# Mutations in a nanobody modelled against a ribosomal subunit interface protein

## The starting design

The starting design was a 125-residue nanobody (VHH) modelled against a ribosomal subunit interface protein from Massilia, possibly a single domain of it. Both chains are numbered sequentially, without an antibody numbering scheme.

Target sequence: MQIQLNSDNRITGSPELLERVQADLEHELKHVASAITRVEVHLNDVNGAKGGEADKRCLLEARIKGAQPVAVESRAATIEQAISTAAGQLSRAIKTNLGKSDTAEKRGASIRHLRPDDEGE

Starting nanobody: EVQLQASGGGFVQPGGSLRLSCAASGYDISSNVMGWFRQAPGKEREFVSAILPREITLTYYADSVKGRFTISRDNSKNTVYLQMNSLRAEDTATYYCAPMQPSSSRKGEPGVKYWGQGTQVTVSS

Backbone model:
């Protein structure tokens, strides 16, 4: 599993932030990591000048072997909370999708979503 | 004694590719954040890319190189790589590798004790 972090110009991609993103995603995704090829992380400081108690945004996009991508988003008062919340959401969403794929395979072999024409490895 | 030596630079036409290597001795890349930096003549040294240790690899790129450059590492060789594709004239610079210390980088100061001699990349027709 590969993680690529993207941030807007208001959020510095410091080594401290990078390690925090890595740690949170590693922890939350460890049970589904084998199904994920790549996670793109998008961090934004949604300008809260007008009311921004929850002005940090984290969007996670996961590319899953043989399945449609999964995306989740969170907003929070801190980057740290936005990342942590989104990571938990992503883990749950991926587990749900994997459960649906397993059920479809067991029910009669429509497997296009499990074994794509992508670069499979 | 820590040594970080970048190599693999050269002269290439626009659109071409180069692969840079950064061999470390006296320093364990497998436990540290490693970065690529570059400095063009008359400009400040700028960040290019970073790669974090651990099994689940995190990468981070400067906007100017996203989609064209790929950072990677080989812990068995204690070496970091930068694959540079779709090179443009603006990528012409001396490229350096260095560790980035996460806990000491609040001001964006890299935790670099030694830069070594970089490797020159020149992109011109």
């Amino acid at each position: 599993m590969q993680i690529q972090l993207n941030s807007d110009n208001r959020i510095t991609g410091s080594p401290e932030l990078l390690e925090r993103v890595q740690a949170d995603l590693e922890h939350e995704l460890k049970h589904v990591a084998s199904a994920i090829t790549r996670v793109e992380v998008h961090l934004n400081d949604v300008n809260g000048a007008k009311g921004g108690e929850a002005d940090k945004r984290c969007l996670l996009e996961a590319r899953i072997k043989g399945a449609q991508p999964v995306a989740v988003e969170s907003r929070a008062a801190t980057i740290e909370q936005a990342i942590s919340t989104a990571a938990g959401q992503l883990s749950r969403a991926i587990k749900t999708n994997l459960g649906k794929s397993d059920t479809a395979e067991k029910r009669g072999a429509s497997i296009r979503h499990l074994r794509p024409d992508d670069e499979g490895e | 004694e820590v040594q970080l030596q970048a190599s693999g630079g050269g002269f290439v036409q626009p659109g071409g590719s180069l692969r840079l290597s950064c061999a470390a001795s006296g320093y364990d890349i497998s436990s540290n954040v490693m970065g690529w930096f570059r400095q063009a003549p008359g400009k400040e040294r700028e960040f290019v890319s970073a790669i974090l240790p651990r099994e689940i690899t995190l990468t981070y790129y400067a906007d100017s190189v996203k989609g064209r450059f790929t950072i990677s590492r080989d812990n068995s060789k204690n070496t970091v790589y930068l694959q540079m594709n779709s090179l443009r004239a603006e990528d012409t610079a001396t490229y350096y590798c260095a560790p980035m210390q996460p806990s000491s980088s609040r001001k964006g100061e890299p935790g670099v004790k030694y830069w070594g001699q970089g490797t020159q990349v020149t992109v011109s027709s």

The nanobody lay across a strand and a helix of the target. In CDR2, Thr57 and Thr59 paired their backbones with the target strand at Ile3 and Leu5, while Leu52, Arg54, Ile56 and Leu58 met the helix. Framework Tyr60 and Tyr61 rested on the strand, and CDR1 and CDR3 reached the helix near its start.

Every structure and outcome here was computed, so each verdict rests on prediction and not on an assay. Each design was made from, and compared with, the best so far, called the baseline.

## Tyrosine at 52, phenylalanine at 54, leucine at 56

The first design put tyrosine in place of Leu52, phenylalanine in place of Arg54 and leucine in place of Ile56. Leu52 had packed on target Leu18, Glu19 and Gln22, Arg54 had formed a salt bridge with target Glu26, and Ile56 had touched target Met1, Ile3 and Glu26. Predicted affinity was far lower, and no reliable pose emerged. Crowding by the rings or loss of the charge pair may have contributed.

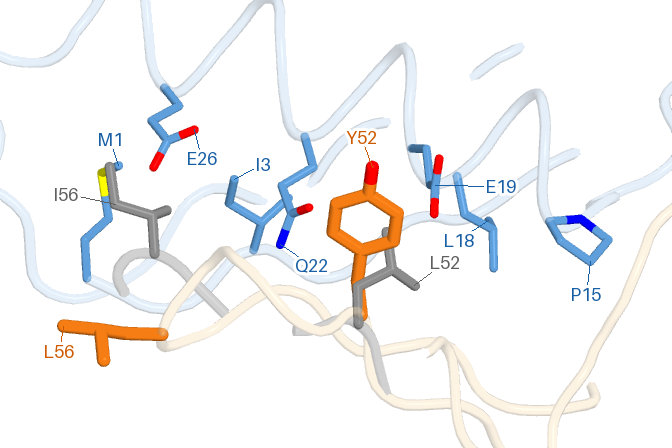
Tyr52 and Leu56, overlaid on the earlier pose near target Ile3, Leu18 and Gln22, with old side chains gray, new ones orange and target residues blue. Here and below, any dashes link polar atoms that lie close in one sampled model; some don't hold up in repeat predictions, and the text doesn't count them.

## Tyrosine at 33, histidine at 57, methionine at 101

Tyrosine went in place of Val33 in CDR1, histidine in place of Thr57 and methionine in place of Gln101 in CDR3. These had respectively packed on target Glu19, paired with target Ile3 and grazed target Pro15. The set was predicted to be strongly deleterious and could not be placed with confidence. Tyrosine may have been too large beside the helix, though it was not tested alone.

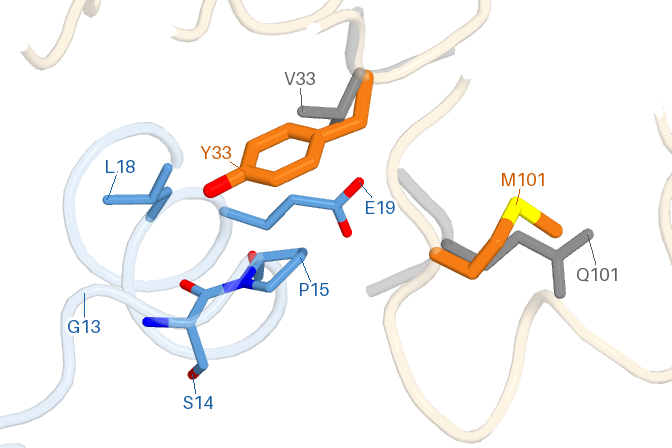
Tyr33 and Met101, overlaid on the earlier pose near target Pro15 and Glu19.

## Histidine at 53, asparagine at 54, isoleucine at 100, asparagine at 102

This design had histidine in place of Pro53, isoleucine in place of Met100, and asparagine in place of both Arg54 and Pro102. Pro53 had made no steady contact, whereas Met100, Arg54 and Pro102 had met target Pro15, Glu26 and Glu19, respectively. Predicted affinity fell sharply, leaving the pose uncertain. Removing two prolines could have loosened the loops.

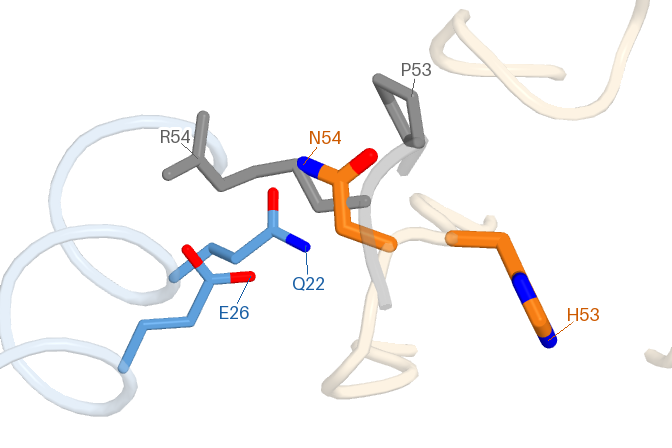
Asn54 and His53 beside target Gln22 and Glu26.

## Isoleucine at 58

Isoleucine was put in place of Leu58, which had sat between strand and helix against target Ile3, Leu18, Val21 and Gln22. This mutation alone was predicted to be strongly deleterious, with no dependable pose. Since the two residues are isomers, the site appeared sensitive to shape.

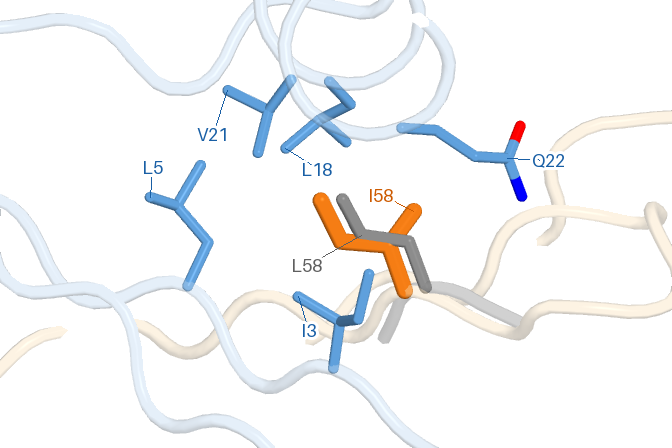
Ile58 among target Ile3, Leu18, Val21 and Gln22.

## Glutamine at 52, lysine at 54, isoleucine at 58, methionine at 105

Isoleucine in place of Leu58 was combined with glutamine in place of Leu52, lysine in place of Arg54 and methionine in place of Ser105. The first three positions had all touched target Gln22, while Ser105 had lacked a steady partner. Predicted affinity was far lower and the pose unresolved. Ile58 could have sufficed to cause this, so little was learned about the others.

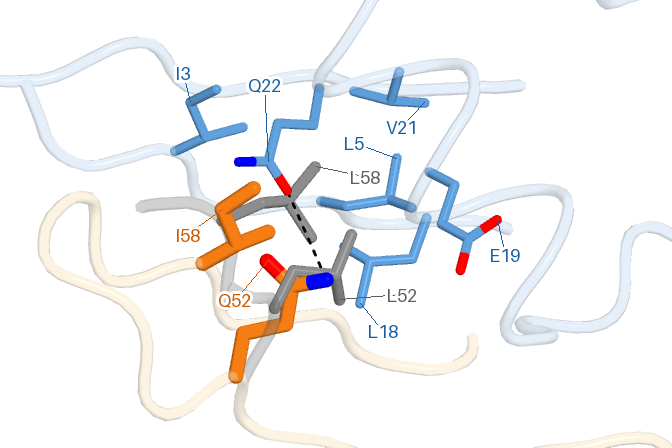
Ile58 and Gln52 near target Ile3, Leu18, Glu19 and Gln22.

## Threonine at 28, isoleucine at 33, alanine at 58, serine at 102

Threonine was placed at Asp28, isoleucine at Val33, alanine at Leu58 and serine at Pro102. Asp28 had made no steady contact, Val33 and Pro102 had packed on target Glu19, and Leu58 had spanned strand and helix. The combination was predicted to be strongly deleterious and gave no trustworthy pose. Alanine may have left a cavity.

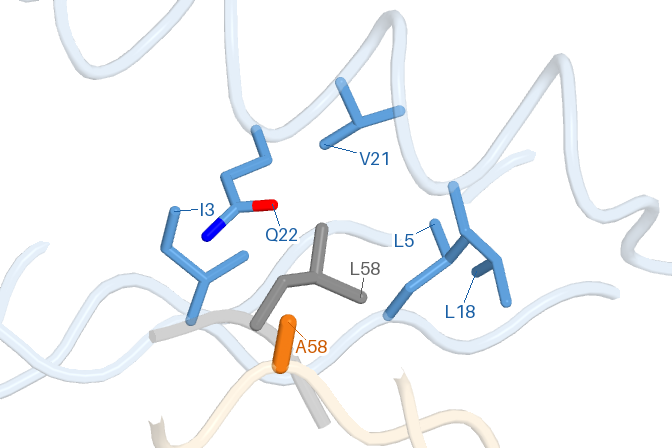
Ala58 facing target Ile3, Leu18, Val21 and Gln22.

## Valine at 58

Valine in place of Leu58 shortened the side chain that had touched target Ile3, Leu18, Val21 and Gln22. The mutation was predicted to be beneficial, and this design became the baseline. Val58 kept those contacts except Val21, and nanobody Ser103 gained a backbone hydrogen bond to target Glu16. A compact hydrophobic group may have let the nanobody settle more comfortably.

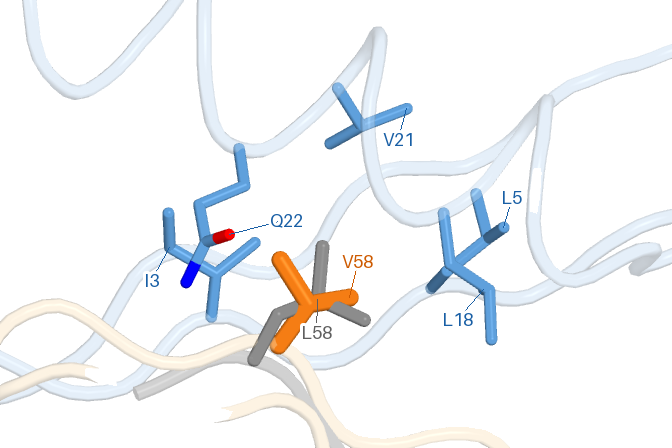
Val58 among target Ile3, Leu18, Val21 and Gln22.

## Lysine at 55, leucine at 100, arginine at 101, leucine at 108

The next design had lysine in place of Glu55, arginine in place of Gln101, and leucine in place of both Met100 and Gly108. Glu55 had brushed target Met1, Met100 had packed on target Pro15, Gln101 had grazed that proline, and Gly108 had lacked steady contact. Predicted affinity was higher, and all four were carried forward.

Leu108 now packed on the target loop at Gly13 and Ser14. The other three touched the target only lightly, and the Ser103 hydrogen bond disappeared. The new packing, or added positive charge near an acidic helix, could explain the gain, but no mutation was isolated.

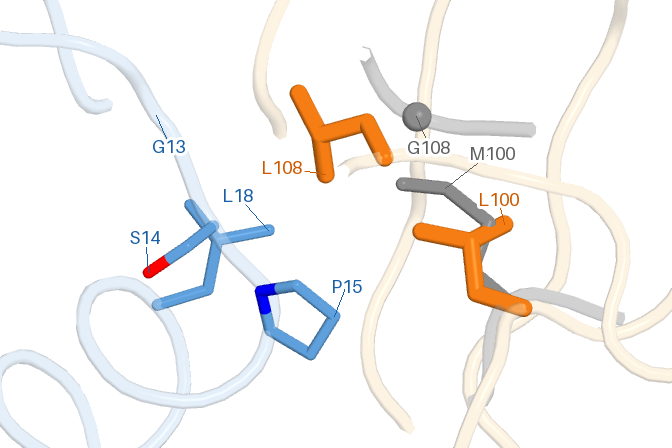
Leu108 and Leu100 near target Gly13, Ser14 and Pro15.

## Lysine at 56, methionine at 59, isoleucine at 100, asparagine at 103

Lysine went in place of Ile56, methionine in place of Thr59, isoleucine in place of Leu100 and asparagine in place of Ser103. Ile56 had packed on target Met1, Ile3 and Glu26, Thr59 had paired with the strand, and the other two had skimmed the helix. The set was predicted to be deleterious.

Met59 kept the pairing and touched target Gln2. Lys56 formed a salt bridge with target Glu19, but the old packing at 56 and the Arg54 salt bridge were lost. The new charge pair apparently did not compensate.

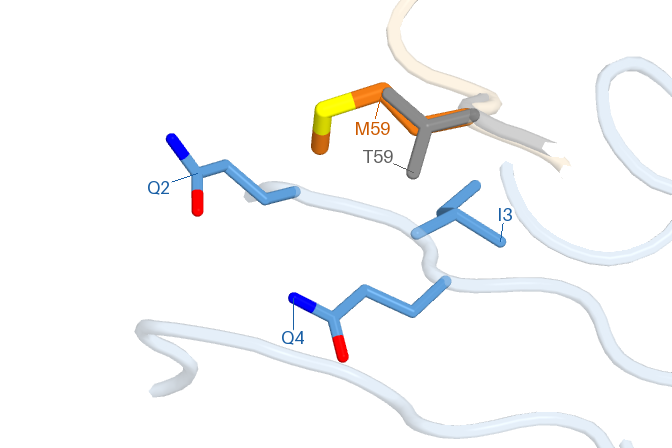
Met59 beside target Gln2, Ile3 and Gln4.

## Tyrosine at 54, methionine at 105, glutamate at 107

This design carried tyrosine in place of Arg54, methionine in place of Ser105 and glutamate in place of Lys107. Arg54 had paired with target Glu26, and the others had lightly touched target Pro15. Predicted affinity dropped steeply, and no pose was convincing. Losing two positive charges and adding a negative one may have suited the acidic helix poorly.

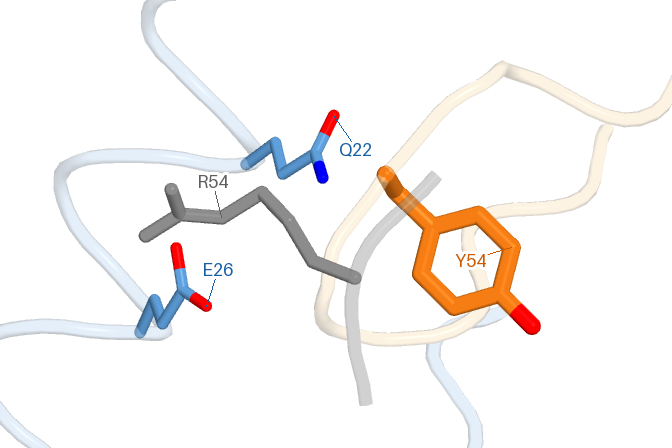
Tyr54 beside target Gln22 and Glu26.

## Lysine at 54, arginine at 59, threonine at 105, arginine at 107

Lysine was put in place of Arg54, threonine in place of Ser105, and arginine in place of both Thr59 and Lys107. Arg54 had reached target Glu26, Thr59 had paired with the strand, and the CDR3 residues had grazed target Pro15. The result was predicted to be strongly deleterious. Lys54 packed on target Gln22 without the salt bridge, while Arg59 kept the pairing and hydrogen-bonded to target Gln2. These modest shifts did not explain so large a fall.

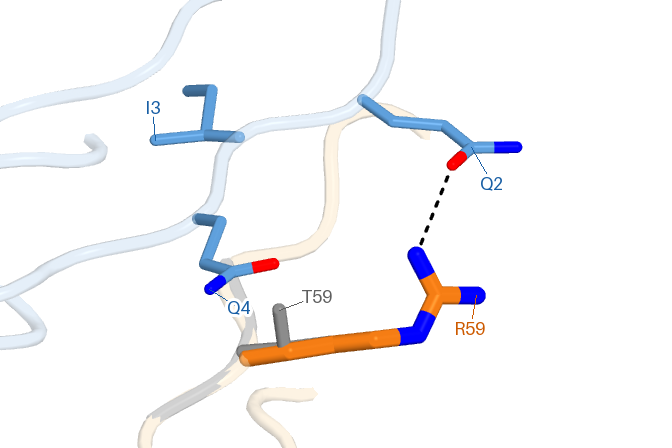
Arg59 beside target Gln2, Ile3 and Gln4.

## Asparagine at 54

Asparagine in place of Arg54 altered only the residue that had packed on target Gln22 and paired with target Glu26. Predicted affinity was lower. Asn54 packed on and hydrogen-bonded to Gln22 but made no contact with Glu26, suggesting that arginine's reach and charge were useful in this baseline.

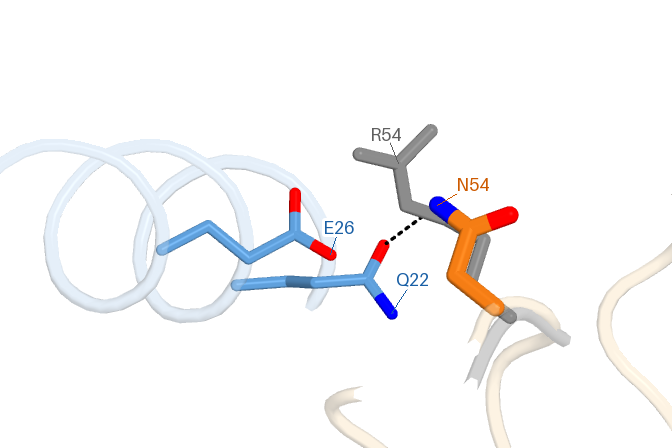
Asn54 beside target Gln22 and Glu26.

## Serine at 106

Serine was put in place of Arg106, which had brushed target Gly13 and Ser14. The mutation was predicted to be neutral and was not kept. Ser106 made similarly faint contacts, now including target Thr12, so the position probably contributed little.

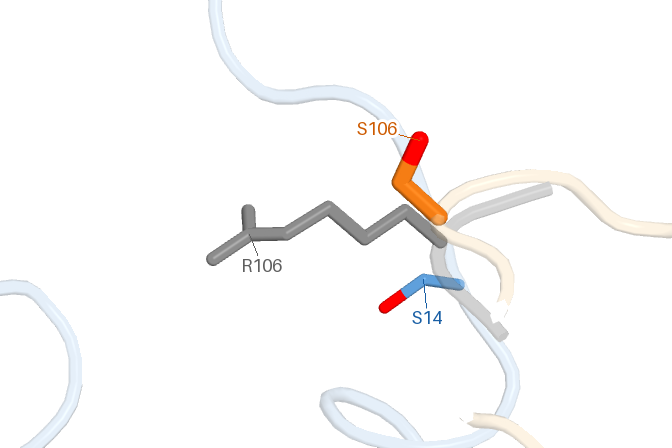
Ser106 near target Ser14.

## Phenylalanine at 52, threonine at 56, histidine at 58

The design placed phenylalanine at Leu52, threonine at Ile56 and histidine at Val58. All three original residues had touched target Gln22, and the last two also target Ile3. Predicted affinity was much lower, with no reliable placement. Two rings and a more polar residue at 56 probably disturbed a closely fitted aliphatic cluster.

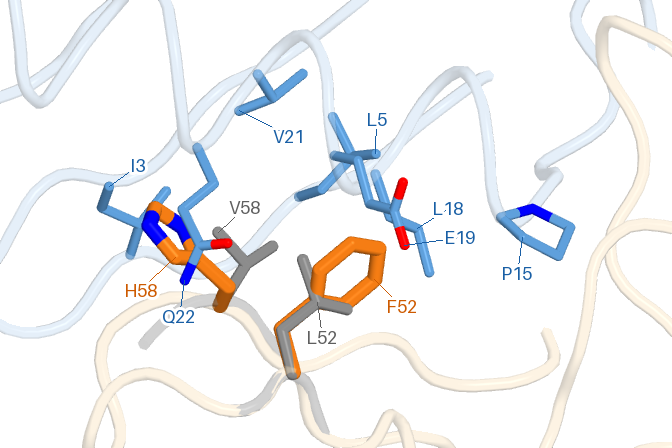
His58 and Phe52, overlaid on the earlier pose near target Ile3, Leu18 and Gln22.

## Isoleucine at 58, from valine

Isoleucine in place of Val58 added one carbon to a residue that packed on target Ile3 and Gln22 in this baseline. It was predicted to be strongly deleterious. Ile58 kept both contacts and reached target Val21. Leucine had also reached Val21, and valine shares isoleucine's branching next to the backbone, so the likely problem was that branching and the extra length together.

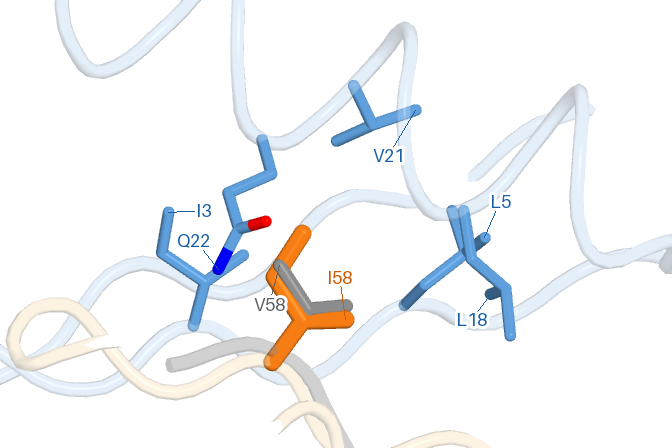
Ile58 among target Ile3, Val21 and Gln22.

## Tyrosine at 53, lysine at 56, glycine at 57, tyrosine at 108

Tyrosine went in place of both Pro53 and Leu108, lysine in place of Ile56 and glycine in place of Thr57. Pro53 had made a backbone hydrogen bond to target Gln22, Ile56 and Thr57 had engaged target Ile3, and Leu108 had covered target Gly13 and Ser14. Predicted affinity was far lower and the pose undetermined. A more flexible CDR2 might have held the strand less well.

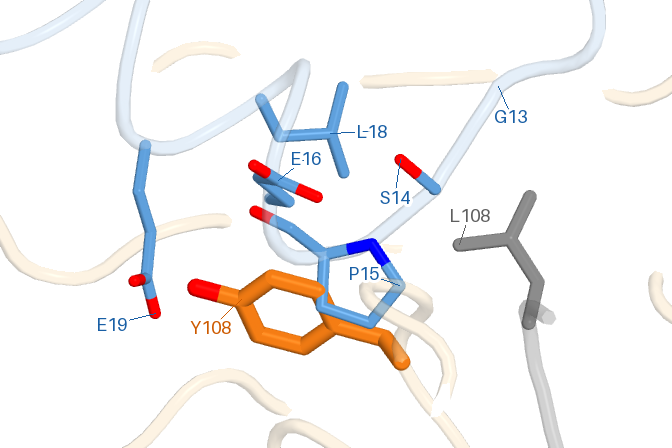
Tyr108, overlaid on the earlier pose near target Gly13, Ser14 and Pro15.

## Serine at 102, glycine at 103, aspartate at 110

This design had serine in place of Pro102, glycine in place of Ser103 and aspartate in place of Pro110. The first two had skimmed the start of the target helix, and Pro110 had made no steady contact. The set was predicted to be beneficial and became the baseline.

Gly103 formed a backbone hydrogen bond to target Glu16, which Ser102 grazed, while Asp110 had no steady partner. Nanobody Val33 gained packing on target Pro15 and Leu18, and Ile56 on target Gln22. Pro53 lost its hydrogen bond, and Arg54 its packing and salt bridge. A freer CDR3 may have allowed the nanobody to reseat.

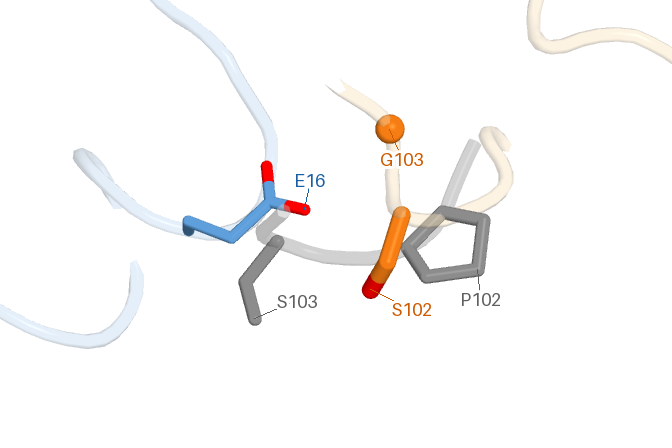
Gly103 and Ser102 near target Glu16, with the old nanobody overlaid on the new pose.

## Serine at 103

Serine was restored in place of Gly103, whose backbone had bonded to target Glu16. The effect was predicted to be neutral, and the baseline stood. Ser103 made no steady contact, but neighbouring Ser102 now hydrogen-bonded to Glu16. Glycine thus seemed unnecessary for the preceding gain.

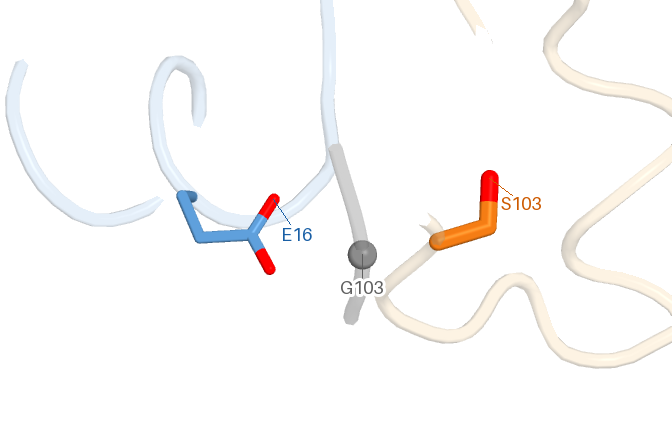
Ser103 near target Glu16.

## The final design and what the target favored

The best design carried Lys55, Val58, Leu100, Arg101, Ser102, Gly103, Leu108 and Asp110. Its predicted affinity was far higher than at the start, and its interface was modelled with confidence.

Final nanobody: EVQLQASGGGFVQPGGSLRLSCAASGYDISSNVMGWFRQAPGKEREFVSAILPRKITVTYYADSVKGRFTISRDNSKNTVYLQMNSLRAEDTATYYCAPLRSGSSRKLEDGVKYWGQGTQVTVSS

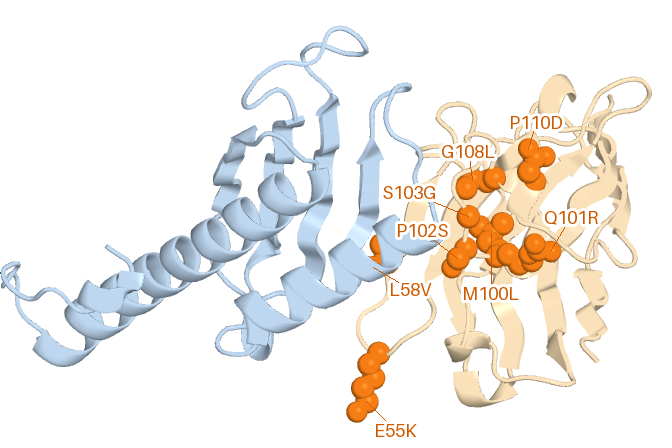
The final complex, with the target pale blue, the nanobody pale orange and side chains that differ from the start as orange spheres.

The predictions favored a binder that paired its backbone with target Ile3 and Leu5, here through Thr57 and Thr59. Framework Tyr60 packed on target Leu5, Gly13 and Leu18 and hydrogen-bonded to target Ser7, while Tyr61 and Lys66 met target Gln4 and Asn6, although none of the three was varied. Aliphatic side chains at 33, 52, 56 and 58 covered the surface around target Ile3, Leu18 and Gln22. Position 58 gave the clearest preference, with valine ahead of leucine and isoleucine strongly disfavored.

In CDR3, the favored arrangement had leucine at 108 against target Thr12 and Gly13, and small residues at 102 and 103, either of which could bond to target Glu16. Both features arrived in combinations, so their individual worth remained uncertain. Arginine was preferred to asparagine at 54, although the final pose did without its salt bridge. Besides isoleucine at 58, the predictions argued against rings at 33, 52 or 58 and polar or charged residues at 56, on the weaker evidence of designs with several mutations.